# Swaps in a minibinder against SsrA-binding protein

The target is bacterial SsrA-binding protein.

Target sequence: MPNIKVITKNRTANEYEIEEKFIAGISLLGSEVKSIRKGNVSIDEAVITFIKGRPFILNMYVAPYQNSHFGHEPTRTRALLLTKEEIEKLYGKATRKEMKIIPLSVIIKDNKLVKIEIGLGKKKKLWDKRKDIIEREMRRKERELRRF

Starting binder sequence: DEDDEFVAFQEFVNQMYVAVRTGASLEARRRVVENYARQQGISVEEAIARAREYAADYPDSFGEFFEGLQ

Predicted structure:
Amino acid sequence: MPNIKVITKNRTANEYEIEEKFIAGISLLGSEVKSIRKGNVSIDEAVITFIKGRPFILNMYVAPYQNSHFGHEPTRTRALLLTKEEIEKLYGKATRKEMKIIPLSVIIKDNKLVKIEIGLGKKKKLWDKRKDIIEREMRRKERELRRF
Amino acid sequence: DEDDEFVAFQEFVNQMYVAVRTGASLEARRRVVENYARQQGISVEEAIARAREYAADYPDSFGEFFEGLQ
Repeated sequence: MPNIKVITKNRTANEYEIEEKFIAGISLLGSEVKSIRKGNVSIDEAVITFIKGRPFILNMYVAPYQNSHFGHEPTRTRALLLTKEEIEKLYGKATRKEMKIIPLSVIIKDNKLVKIEIGLGKKKKLWDKRKDIIEREMRRKERELRRF
Repeated sequence: DEDDEFVAFQEFVNQMYVAVRTGASLEARRRVVENYARQQGISVEEAIARAREYAADYPDSFGEFFEGLQ
């Protein structure tokens, strides 16, 4: 079974109802890999875009690695690696279905490779948030009744 | 440290990607593979095999890298 370790999550991702998920490779410098493995990375402000049909992640922050002097620009644009079918689906749904492509997490797969989990989804409506709250309250009450 | 092997491989992947994006010559692409192989103490043949295994998931990104290699 693949071993997936989550390094960091996008704090804004819970604003979206995610319909599909993808695991992307990412083109990284060695100093960036070292910083990511230490957890010194953030995708809270990151965005995914297409340039000439190829996917990139922008504003992904990777802290400088100690003792390498300025080894990389912290928020440099980085290429994402996806299959042709995945690229076509993401681009098509983002442009035609008003869906958003959201970076969800930075992971290490099989204790070896840094990957980006990305989601395809839509912004949650206020009504959906209310329903979640009501369901939580009902479960809490049900648990209290079972104690008797 | 004990993670140097994994760091080196991801750097190798980055160099392969850059080589494709810049239209690097066969000689330049061969050097990318040779440098990785030397760094890891493995044969060039083994380095190419590792590269192909990774790149199989991303043919649009790396397909041209292997033309003329091996």

Every structure and outcome here is a computed prediction, and none is a measurement.

## N14->P + Y17->N

N14->P + Y17->N is predicted to be severely damaging, so the starting design remains the current lead. In the binder's first helix, N14 hydrogen-bonds to target S27 and touches L28, while Y17 rests against target A79 and L81. The variant cannot be placed reliably on the target. Proline may disrupt the helix and asparagine may give up hydrophobic contact, but their effects cannot be separated.

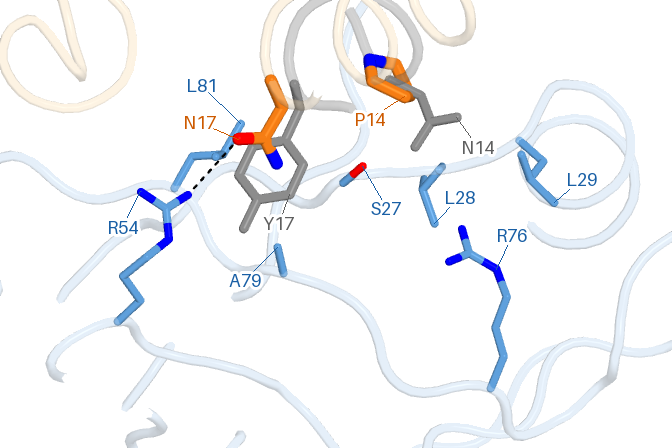
N14->P + Y17->N near target S27, L28, L29, R54, R76, A79 and L81, with old side chains gray, new ones orange and target residues blue. Dashes in these pictures mark polar contacts in a single prediction; the description keeps to bonds found in a majority of the models.

## S61->Q

S61->Q is predicted to boost binding and joins the current lead. Serine, in the binder's fourth helix, only grazes target L81. Glutamine hydrogen-bonds to the backbone of target L82, and binder F6 gains contact with target I108. The longer side chain probably helps by reaching a backbone group that serine cannot.

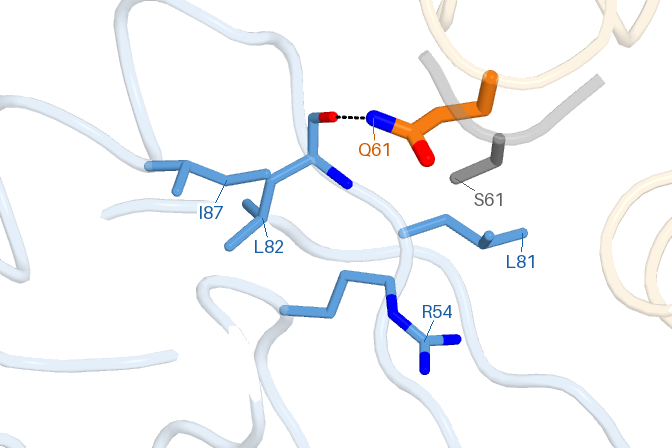
S61->Q near target R54, L81, L82 and I87.

## F62->Y

F62->Y is predicted to diminish binding sharply and is dropped. Either ring lies against target L81, but binder Y54 loses its contact with that leucine. The added hydroxyl may be too bulky or too polar for this hydrophobic cluster.

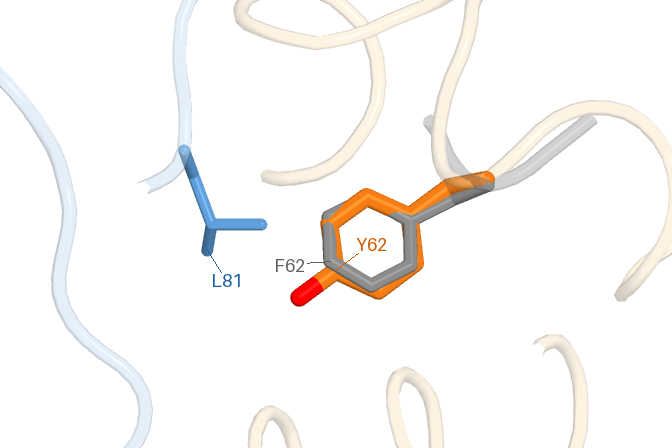
F62->Y beside target L81.

## F6->D + E11->R

Together, F6->D + E11->R are predicted to be damaging, and neither is kept. Binder F6 sits among target V33, R37, I108 and N111 through V114, whereas aspartate retains only K112. Binder R11 loses the hydrogen bond from E11 to the target G30 backbone, and the salt bridge between binder D3 and target R37 also disappears. Any of these losses could contribute.

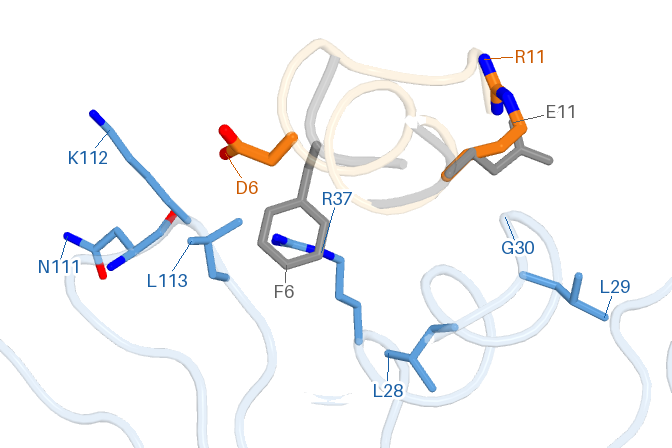
F6->D + E11->R near target L28, L29, G30, R37, N111, K112 and L113.

## N14->E

N14->E is predicted to be strongly damaging, so N14 stays. Glutamate keeps the hydrogen bond to target S27, lies along S27 to L29 and adds a salt bridge with target R76. These contacts do not explain the result, though partly burying a charge may cost more than the salt bridge returns.

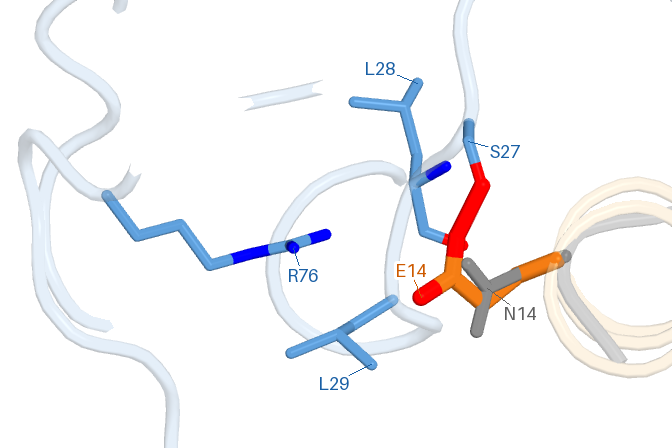
N14->E near target S27, L28, L29 and R76.

## N14->Y

Binding is predicted to diminish with N14->Y, which is set aside. Tyrosine covers target S27, L28 and L29 but lacks asparagine's hydrogen bond to S27. Broader contact apparently does not make up for that polar interaction.

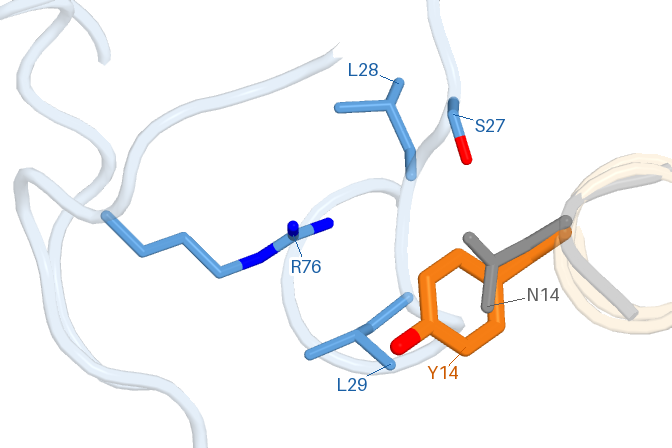
N14->Y beside target S27, L28, L29 and R76.

## D3->E + N14->E

D3->E + N14->E is predicted to be damaging, leaving the current lead unchanged. In the binder's opening loop, E3 touches target R37 without the salt bridge that D3 makes. Binder E14 again pairs with target R76, now hydrogen-bonding to the L28 backbone instead of S27. Binder F6 also loses contact with target V33, I108 and L113. The penalty is milder than for N14->E alone, for reasons the contacts leave unclear.

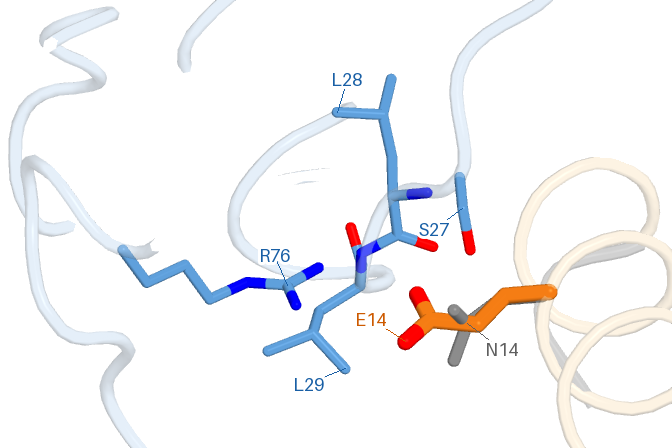
N14->E with target S27, L28, L29 and R76.

## D60->E

D60->E is predicted to diminish binding and is not kept. In the binder's fourth helix, D60 hydrogen-bonds to the backbone of target K84, despite the like charge of target E85 nearby. Glutamate still touches K84 but loses that bond, while binder Q61 gains one to the target L80 backbone. The shorter acid seems to fit this spot better.

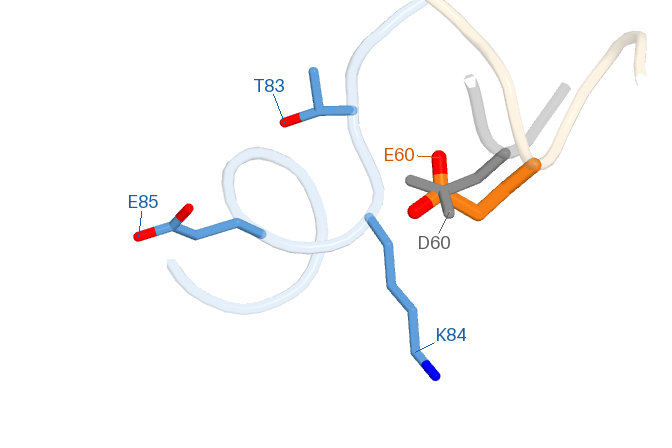
D60->E near target T83, K84 and E85.

## N14->H

N14->H is predicted to be advantageous and is carried forward with Q61. Histidine preserves the hydrogen bond to target S27 and extends the contact from L28 to L29. It plausibly suits the site because it adds surface while keeping the bond that tyrosine loses and avoiding glutamate's negative charge.

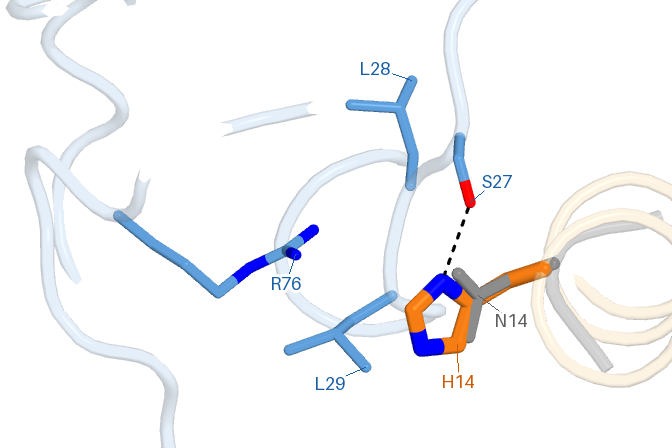
N14->H near target S27, L28, L29 and R76.

## F6->M

F6->M is predicted to boost binding, and this variant becomes the current lead. Methionine keeps phenylalanine's contacts with target V33, R37, I108, K112 and L113 but gives up N111 and V114. Binder Y17 also loses contact with target S27. These losses do not explain the gain, though a flexible hydrophobic chain may settle into the patch with less strain than a ring.

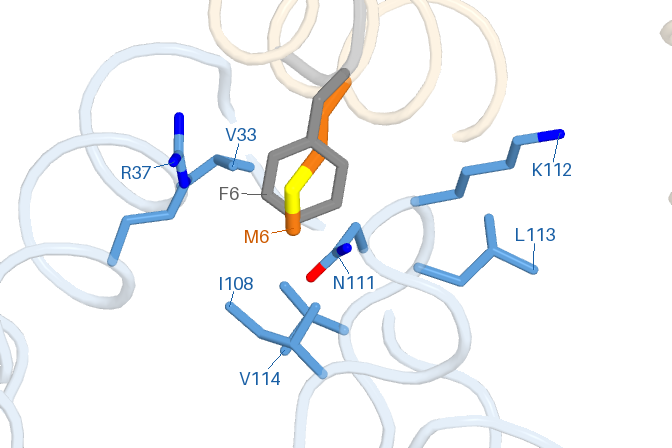
F6->M among target V33, R37, I108, N111, K112, L113 and V114.

## E64->P

E64->P is predicted to be damaging and is discarded. Neither residue makes lasting contact with the target, so proline may act by distorting the binder's fourth helix. Elsewhere, binder D3 loses close contact with target R37, and binder M6 with target V33 and I108. New contacts from binder Q10 and Q61 apparently do not compensate.

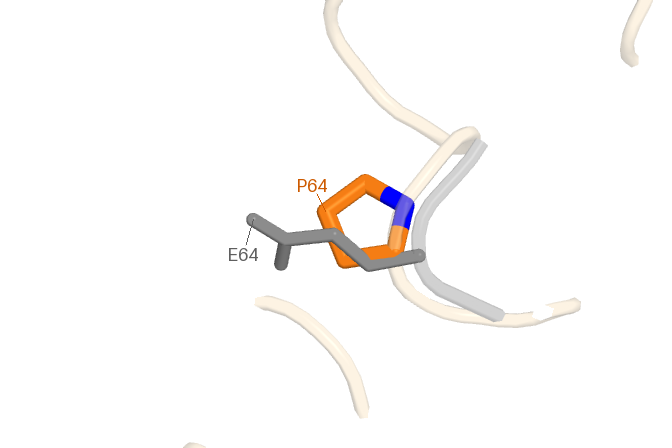
E64->P, with no target residue near enough to draw.

## R21->M

Predicted binding diminishes with R21->M, so arginine stays in the first helix. Methionine still touches target R54 and removes a meeting of like charges, which would ordinarily help. However, binder M6 slips away from target V33 and I108, which may outweigh both that relief and a new contact between binder Q10 and target V114.

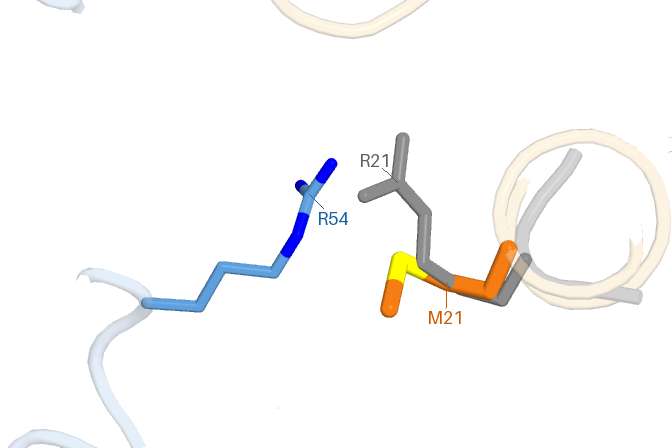
R21->M beside target R54.

## Q61->K + F62->W

Q61->K + F62->W is predicted to be severely damaging, and both swaps are dropped. Lysine loses glutamine's hydrogen bond to the target L82 backbone and only brushes L82 and I87. Tryptophan, like phenylalanine, meets target L81. The lost bond and the larger ring are both plausible causes, and this variant does not distinguish them.

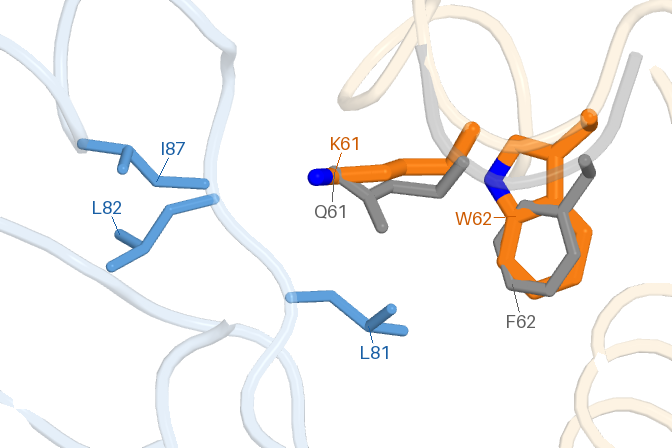
Q61->K + F62->W near target L81, L82 and I87.

## P59->N

P59->N is predicted to diminish binding and is not adopted. Proline only skims target T83, and asparagine has no persistent partner. Binder Q10, E11 and Q61 gain contacts, but binder D3 and M6 lose packing against target R37, and M6 also leaves target V33. Proline's rigidity may help position the fourth helix and, through it, the whole binder.

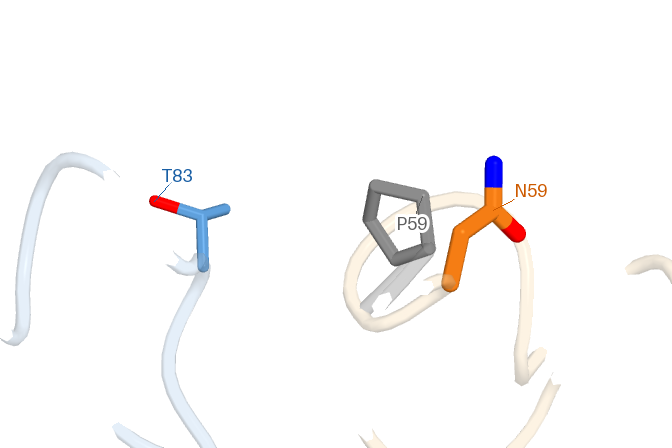
P59->N near target T83.

## F9->D

F9->D is predicted to be damaging, and the current lead stands. The ring in the binder's first helix leans on target L113, which aspartate hardly reaches, and binder Y54 loses contact with target L81. Although binder Q10 gains contacts with target I26 and L28, a short, charged side chain appears poorly suited to this leucine surface.

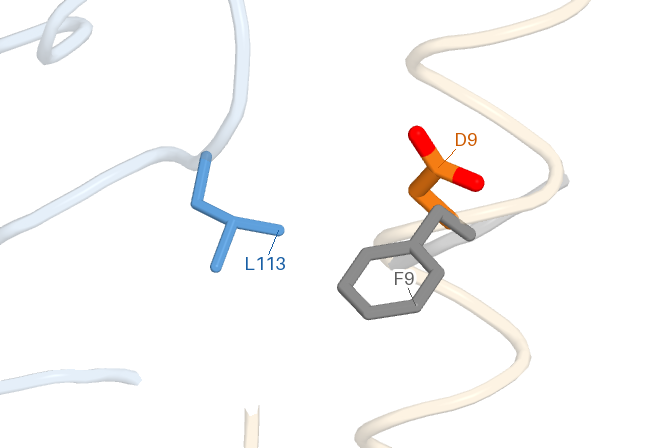
F9->D beside target L113.

## D3->H + F62->L

D3->H + F62->L is predicted to be advantageous, and both swaps enter the current lead. H3 has no stable target contact, but binder D4 takes over the salt bridge with target R37. Leucine keeps the contact with target L81. Binder Q10 and Q61 gain hydrogen bonds to the backbones of target I26 and L80, respectively, while Q10 loses contact with target L113. A smaller residue at position 62 may let the binder sit closer, although neither swap is tested alone.

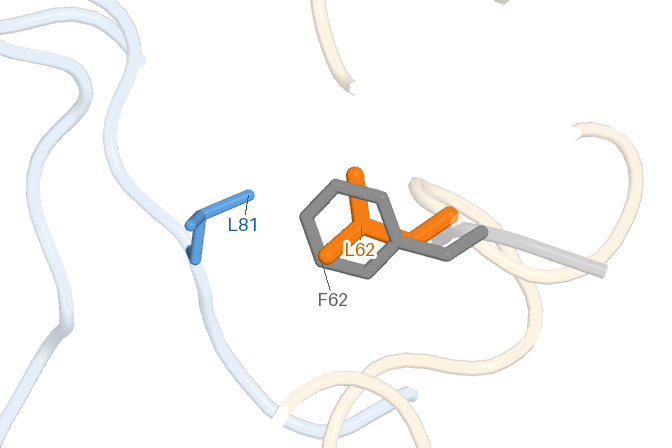
F62->L beside target L81.

## V13->I

V13->I is predicted to be tolerated, with no clear change, so valine stays. In the binder's first helix, valine grazes target L81, and isoleucine reaches L81 and L113 just as faintly. The extra carbon seems to add little useful contact.

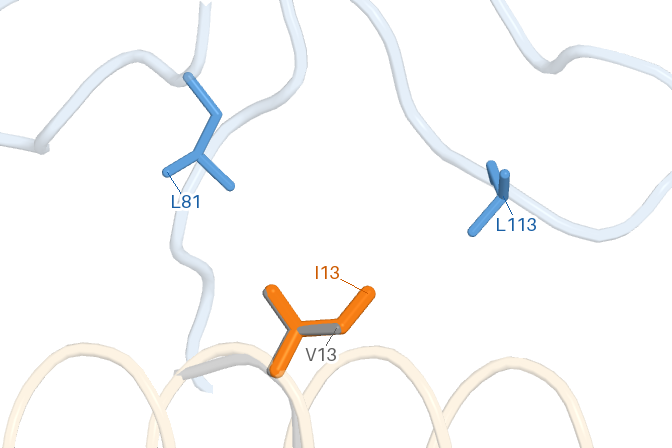
V13->I near target L81 and L113.

## Y58->D

Y58->D is predicted to diminish binding and is left out. From a binder loop, tyrosine rests against target L81 and L82 and hydrogen-bonds to target K115. Aspartate keeps none of these interactions, and binder L62 also loses target L81. The ring probably supplies both hydrophobic surface and the reach needed to meet the lysine.

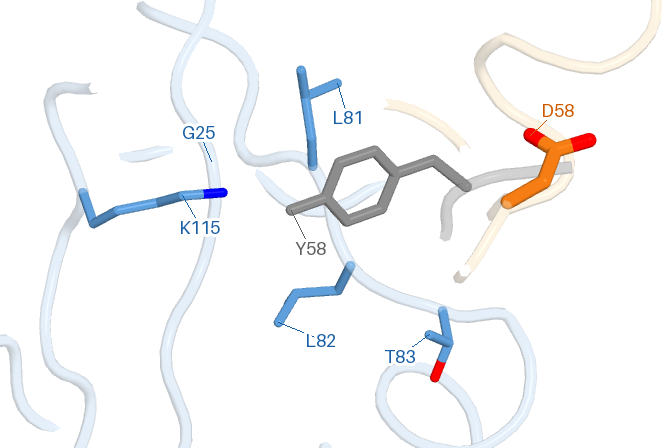
Y58->D near target G25, L81, L82, T83 and K115.

## E11->T

E11->T is predicted to be neutral and is not carried forward. Threonine loses glutamate's hydrogen bond to the target G30 backbone and only lightly touches L28 and G30. That bond therefore appears dispensable in the current lead.

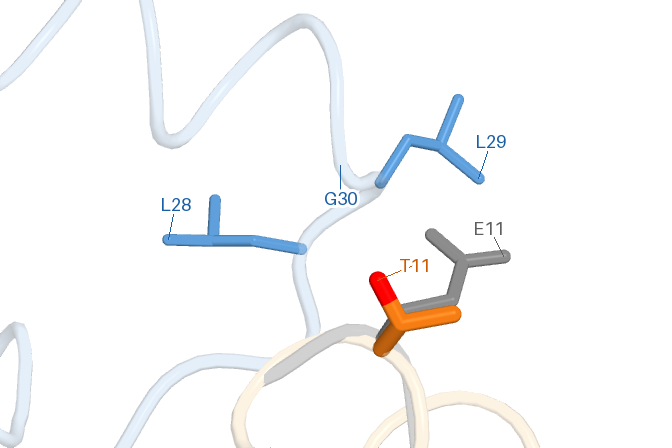
E11->T near target L28, L29 and G30.

## D3->H + F6->M + N14->H + S61->Q + F62->L

The best design overall carries these five swaps. It is predicted to be far better than the start, and its interface is modelled with confidence.

Final binder sequence: DEHDEMVAFQEFVHQMYVAVRTGASLEARRRVVENYARQQGISVEEAIARAREYAADYPDQLGEFFEGLQ

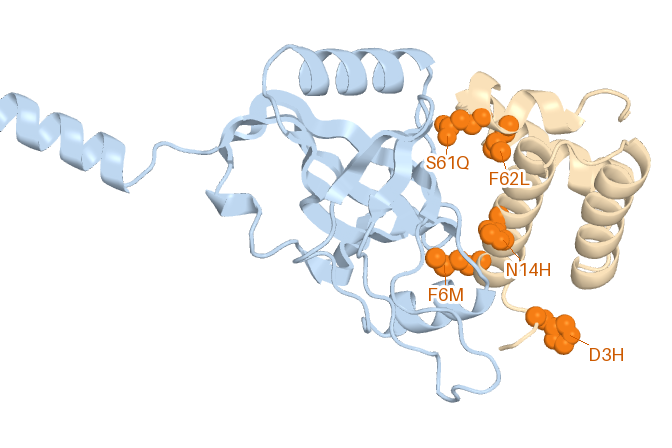
The final complex, with the target pale blue, the binder pale orange and side chains that differ from the start as orange spheres.

## What this target wants from a binder

The predictions favor hydrophobic cover of the target around V33, I108 and L113, and around L81. Binder M6 and F9 serve the first area, with methionine preferred to phenylalanine at position 6. Binder Y17, Y54, Y58 and L62 surround the second. Position 62 appears to suit leucine or phenylalanine, while variants with larger, more polar rings there fare much worse.

They also favor well-placed hydrogen bonds: binder H14 to target S27, binder Q61 to the backbone of target L80 and L82, and binder Y58 to target K115. In the final model, binder Q10 bonds to the backbone of target I26 and V114, and binder D4 pairs with target R37, though neither position is tested directly. Binder positions 11 and 13 accept threonine and isoleucine, respectively.

On the binder, the predictions disfavor acids in place of F9 or Y58, glutamate or tyrosine at position 14, a longer acid at 60, methionine at 21, asparagine in place of P59, and new prolines within helices. An added salt bridge or the removal of a like-charge pair is not enough by itself to improve predicted binding.